# Editing an antibody Fv against a YkgJ family protein

The target was a YkgJ family cysteine cluster protein from the TACK group.

Target sequence: MKCVKGCYICCINTNMELTLDDIKRIESLGFNREYFTVVYDDGIPRLRNIDGACVFLDRSSGLCKIYGYRPYGCRIYPVIYDFNRGFIIDRICPARNTIDEREFHGRVYSLKWVLDKLSIMVDADDKE

Starting Fv, numbered sequentially along each chain: VH: EVKLVESGGGLVKPGGSLKLSCAASGFILGRRIMSWVRQTADKRLEWVASINSKGETRYSGSVKGRFTISRDIARNILYLQMSSLRSEDTAMYYCARGYLFTPEFRHWGQGTLVTVSS VL: DVVVTQTPLSLPVSLGDQASISCRSSEVEYLFKYNGELEWYLQKPGQSPKLLIYKVSNRFPGVPDRFSGSGSGTDFTLKISRVEAEDLGVYYCFDRSNGILKFGGGTKLEIK

Predicted complex (target, then binder):
Amino acid sequence: MKCVKGCYICCINTNMELTLDDIKRIESLGFNREYFTVVYDDGIPRLRNIDGACVFLDRSSGLCKIYGYRPYGCRIYPVIYDFNRGFIIDRICPARNTIDEREFHGRVYSLKWVLDKLSIMVDADDKE
Amino acid sequence: EVKLVESGGGLVKPGGSLKLSCAASGFILGRRIMSWVRQTADKRLEWVASINSKGETRYSGSVKGRFTISRDIARNILYLQMSSLRSEDTAMYYCARGYLFTPEFRHWGQGTLVTVSS
Amino acid sequence: DVVVTQTPLSLPVSLGDQASISCRSSEVEYLFKYNGELEWYLQKPGQSPKLLIYKVSNRFPGVPDRFSGSGSGTDFTLKISRVEAEDLGVYYCFDRSNGILKFGGGTKLEIK
């Protein structure tokens, strides 16, 4: 996949779901969990947005401040799970046509793993 | 233990309205994909509608524009508001619980019967 | 035009026989297809349907290992290695791949 230079569309209102691994990885960079995480009513921690975009977006450069340490979901994007269509390539990504079928299926495999991790986390929380 | 209890079925004339309820216990309803599935007299099953943890909804083409799935998270109740009812809407209506992101119909209620007849 | 076709409609067996039920989903035009979201349900007489198999081949907890699912592309199969009386009822496949969300027409497993 080849992203458009200076593109940050995936950081606009993303609210990316965070696994526990994602949270720990970002904390290891020195960030407070409360700074970058919002827990929604569904029990899932998500990336905090500030003024409609991810807290880690550098708006002057259009770059992610933590690129090498991005949440799994950010690494898998533009492959997403759509409630109506299932596993798809997000239409709003300008680079959507640079993903071939092999890469698509590989990202679907990774995304299924991420969704399972998030589901296990919510199940544990319901039992408490 | 997961438990789903449907209610609100009954006899209604074509063009009428009916609201079904599904009382849920043993889990937090707002944290799951919830669905309605119906079974006609010939035993065919049809998915009707679903709602996810974000409140996004999806409808089968046969009911879109006539039915509304909704929920009361505080009371742990799923609803199906049915309007402009037709004879082909006659069925046993089941409430079903999926997982957070994987919507398999893992748990089913006992069903509530809706009969649309003149 | 999305159709999920299930065969046979009726499957008479003797107890202890192997049983095989087929499910075929029609092609849906997407940029890329993912056909790994097929499920199998059993409805015993007087009961609600129950999940047996999800994601083509994964048995739901509590489902005996005599049930197995397989398939790829548009063709899927449920096998019962040795039919028991408790296995009688109507079997449904359900395809949720690529946003389809359609049940097959059902297969009644009954004593011949």

All structures and binding effects were computed, not measured.

## Step 1. Light-chain E37->I

In the light-chain E37->I variant, the binder's predicted hold on the target was far weaker. E37, in CDR-L1, had formed a salt bridge with target K112. Isoleucine cannot pair with that charge, a plausible cause, although the variant could not be placed reliably. The starting design remained the incumbent.

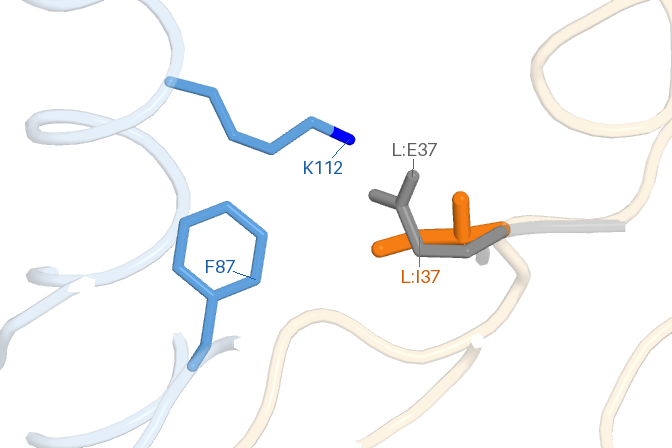
Light-chain E37->I overlaid on the earlier pose, with the old side chain gray, the new one orange, and target F87 and K112 blue. The close-ups each come from a single predicted structure, whose polar contacts are dashed; the text counts only contacts that most of the models share.

## Step 2. Heavy-chain I51->P

With heavy-chain I51->P in place, the target was predicted to be engaged less well than by the incumbent. I51 had only grazed target F83, and the new pose was uncertain. Proline may have distorted the CDR-H2 backbone that positioned neighbouring residues against F83. The edit was dropped.

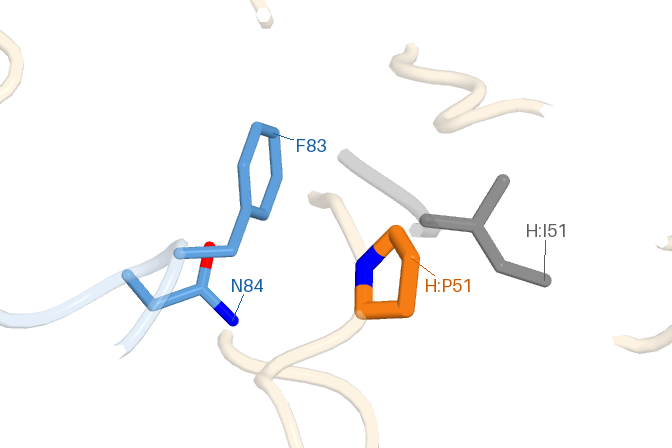
Heavy-chain I51->P with target F83 and N84.

## Step 3. Heavy-chain R58->L and F101->Y

Heavy-chain R58->L and F101->Y left predicted binding about level with the incumbent, which was retained. In CDR-H2, L58 still touched target N84 but lost arginine's hydrogen bond to that residue's backbone and its packing against F83. In CDR-H3, Y101 stayed against target L115 and L118, adding hydrogen bonds to E17 and R46 and, through its backbone, to S119. Gains and losses may have cancelled.

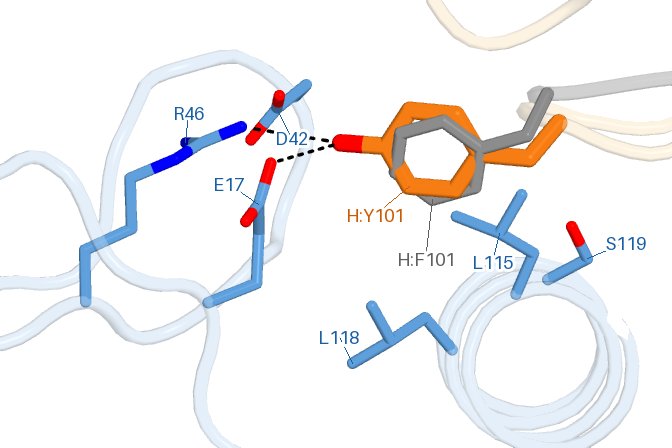
Heavy-chain F101->Y with target E17, R46, L115, L118 and S119.

## Step 4. Heavy-chain R32->L and light-chain F32->L

Under heavy-chain R32->L and light-chain F32->L, modelled binding was far worse, and both were discarded. R32, in CDR-H1, had formed salt bridges with target D123 and D126, while F32, in CDR-L1, had rested on target I89, D100, E101 and F104. Leucine offers neither the charge nor the broad ring, so either loss could have mattered. No dependable pose emerged.

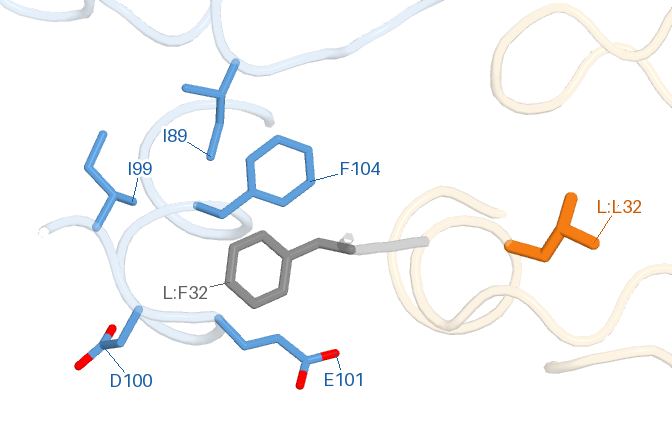
Light-chain F32->L overlaid on the earlier pose, with target I89, I99, D100, E101 and F104.

## Step 5. Heavy-chain S50->I and Y99->R

Heavy-chain S50->I with Y99->R increased predicted affinity, and this variant became the incumbent. I50 kept serine's contact with target F83 while offering the ring more nonpolar surface. In CDR-H3, R99 exchanged tyrosine's packing against target S119 for a salt bridge with D116. Both changes appeared chemically suitable, but neither was tested alone.

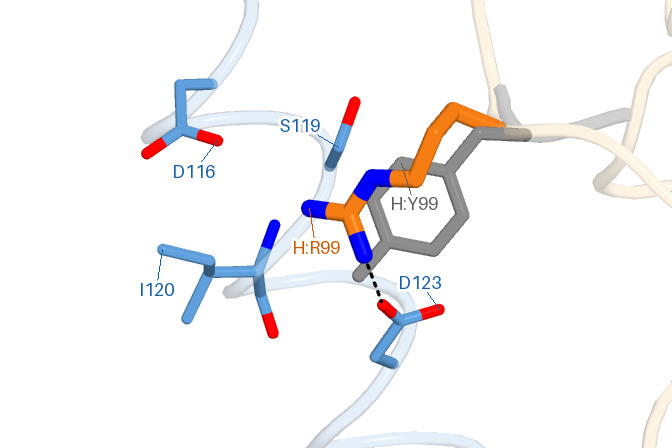
Heavy-chain Y99->R with target D116, S119, I120 and D123.

## Step 6. Heavy-chain I50->Y and light-chain E37->Y

In the variant combining heavy-chain I50->Y and light-chain E37->Y, the computed hold was far weaker, so neither was kept. I50 had touched target F83, and E37 had met target F87 and paired with K112. The new pose was unreliable, but removing the acid again, as in step 1, offered one explanation and crowding by the tyrosines another.

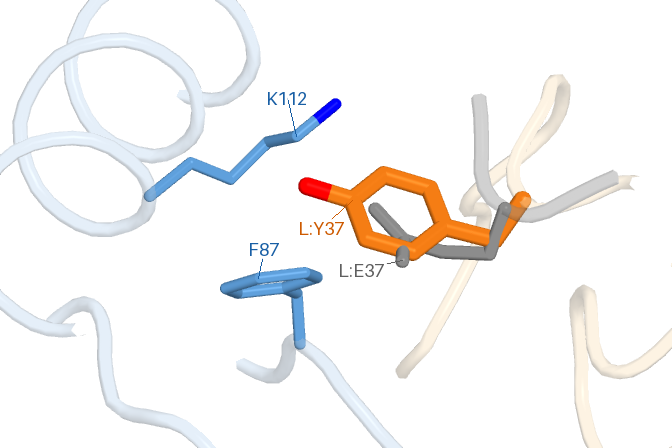
Light-chain E37->Y overlaid on the earlier pose, with target F87 and K112.

## Step 7. Light-chain N98->Q and G99->Y

With light-chain N98->Q and G99->Y in CDR-L3, predicted engagement was poorer, and the incumbent stood. Q98, like asparagine, only brushed the target. Y99 lay against target N84 and R85 but lacked glycine's main-chain hydrogen bond with the R85 backbone. Glycine may have permitted a loop shape that the added packing could not replace.

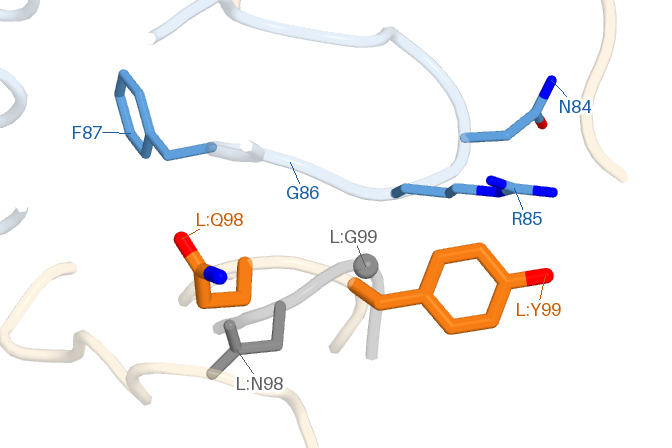
Light-chain N98->Q and G99->Y with target N84, R85, G86 and F87.

## Step 8. Heavy-chain I33->L and T57->Q

The binder carrying heavy-chain I33->L and T57->Q was expected to be roughly on par with the incumbent and was not adopted. L33, in CDR-H1, preserved the hydrophobic contact with target F83, and position 57, in CDR-H2, remained at the fringe of that ring.

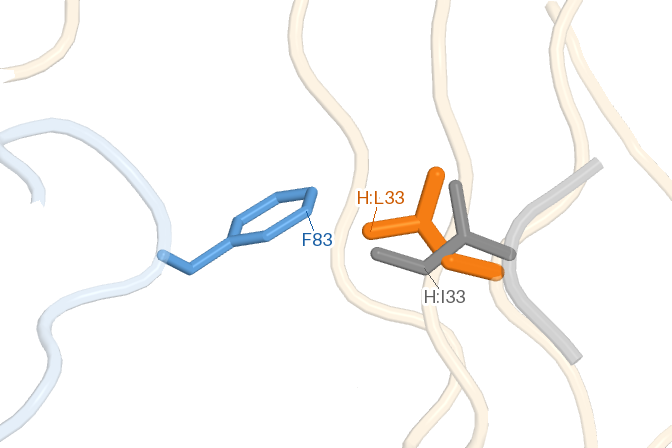
Heavy-chain I33->L with target F83.

## Step 9. Heavy-chain I28->N

Heavy-chain I28->N approximately matched the incumbent in predicted affinity. In CDR-H1, I28 had packed against target D126 and hydrogen-bonded to it through the backbone, whereas N28 scarcely reached it. These contacts therefore seemed to contribute little. I28 was retained.

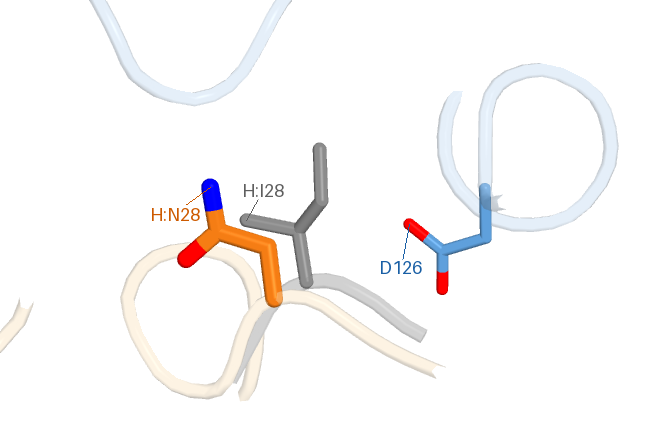
Heavy-chain I28->N with target D126.

## Step 10. Light-chain N98->Y

Under light-chain N98->Y, computed binding was worse, and the edit was rejected. Asparagine had skimmed target R85 and F87, and tyrosine skimmed R85 and G86. Such marginal contacts did not explain the decline.

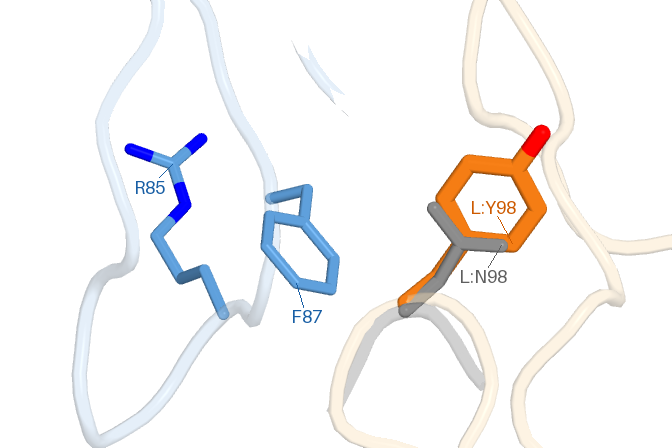
Light-chain N98->Y with target R85 and F87.

## Step 11. Light-chain N35->D

In the light-chain N35->D variant, the predicted hold was stronger, making it the incumbent. N35, in CDR-L1, had lacked a persistent target contact, while D35 hydrogen-bonded through its backbone to target K112. Neighbouring light-chain Y34 lost its own bond to K112 and its contact with target V108. Extra negative charge near the lysine may have outweighed these losses.

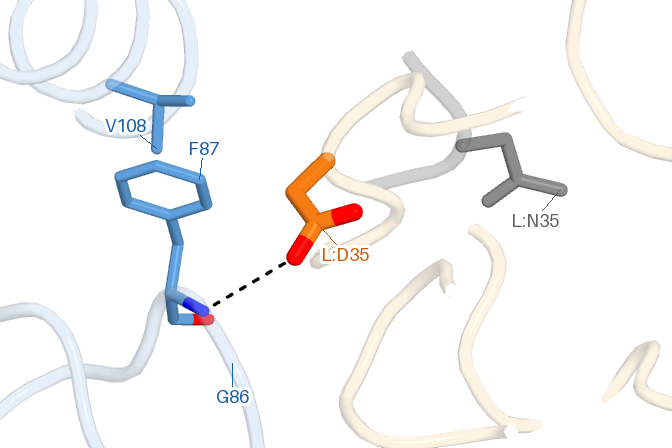
Light-chain N35->D, with the old binder overlaid on the new pose beside target G86, F87 and V108.

## Step 12. Heavy-chain T57->I and light-chain Y30->S

With heavy-chain T57->I and light-chain Y30->S in place, modelled engagement surpassed the incumbent's, and both were carried forward. Position 57 still only grazed target F83, and position 30, in CDR-L1, made no lasting contact before or after. Heavy-chain R99 gained packing against target S119, hinting at an indirect effect, but the edited residues' contacts left the gain unexplained.

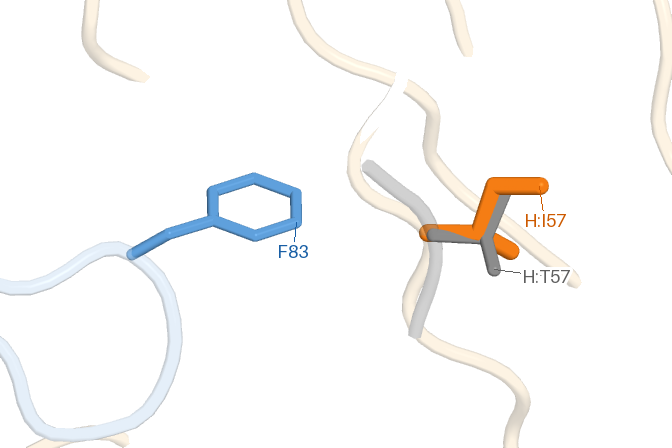
Heavy-chain T57->I with target F83.

## Step 13. Heavy-chain I28->T and S53->D

Heavy-chain I28->T and S53->D gave a binder predicted to be looser than the incumbent, and were set aside. T28 kept the backbone hydrogen bond to target D126 and added one from its side chain. In CDR-H2, D53 pressed a negative charge against target D42, which serine had only brushed. Repulsion seemed the likelier cause, although it was not isolated.

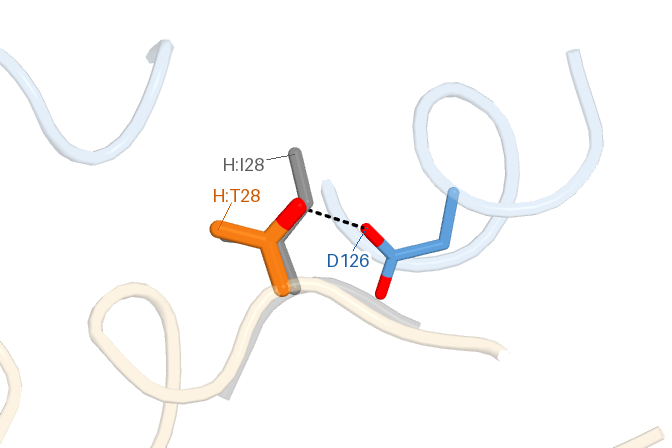
Heavy-chain I28->T with target D126.

## Step 14. Heavy-chain R58->L and L100->S

Under heavy-chain R58->L and L100->S, predicted binding was worse, leaving the incumbent in place. L58 still touched target F83 and N84 but lost the hydrogen bond to the F83 backbone. In CDR-H3, S100 met target V122 instead of I44 and S119. Losing leucine's hydrophobic cover of I44 may have been costly, although R58->L could also have contributed.

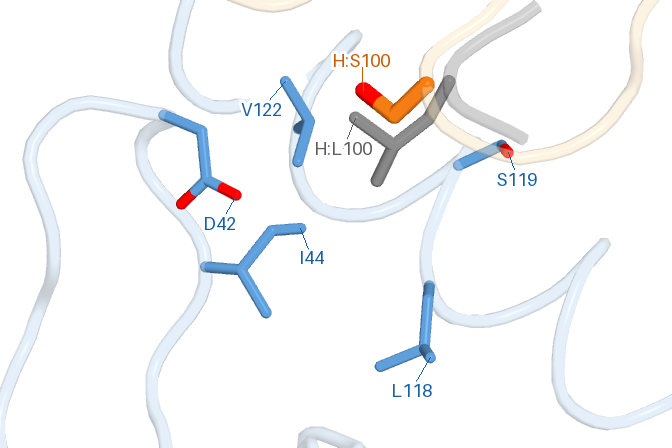
Heavy-chain L100->S with target D42, I44, L118, S119 and V122.

## The final design and the target's preferences

The best design arose in step 12 and carried heavy-chain S50->I, T57->I and Y99->R with light-chain Y30->S and N35->D. It was predicted to bind far better than the starting Fv, and its interface was modelled with moderate confidence.

Final sequence: VH: EVKLVESGGGLVKPGGSLKLSCAASGFILGRRIMSWVRQTADKRLEWVAIINSKGEIRYSGSVKGRFTISRDIARNILYLQMSSLRSEDTAMYYCARGRLFTPEFRHWGQGTLVTVSS VL: DVVVTQTPLSLPVSLGDQASISCRSSEVESLFKYDGELEWYLQKPGQSPKLLIYKVSNRFPGVPDRFSGSGSGTDFTLKISRVEAEDLGVYYCFDRSNGILKFGGGTKLEIK

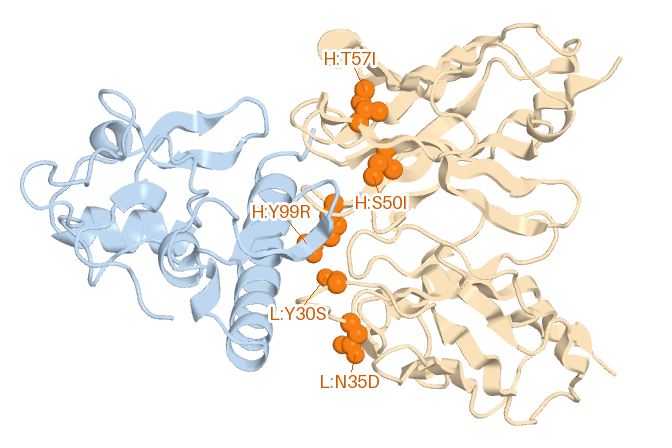
The final complex, with the target pale blue, the binder pale orange and side chains differing from the start as orange spheres.

The predictions favored complementary charges along the target's helical surface and adjoining loop. Acids at light-chain 35 and 37, near target K112, had the support of single edits. Arginines at heavy-chain 99, facing target D116, and heavy-chain 32, facing D123 and D126, were supported only by paired edits.

The favored design also supplied hydrophobic packing: aliphatic residues at heavy-chain 33 and 50 against target F83, leucine at heavy-chain 100 against I44, and aromatic rings at heavy-chain 101 against L115 and L118 and at light-chain 32 against I89 and F104. Light-chain G99 paired with the target backbone at R85, while heavy-chain 28 tolerated asparagine.

The predictions argued against removing the acid at light-chain 37, placing proline at heavy-chain 51 or enlarging light-chain 98. Less certainly, they disfavored bulk at light-chain 99, a small polar residue at heavy-chain 100, and an acid at heavy-chain 53 beside target D42.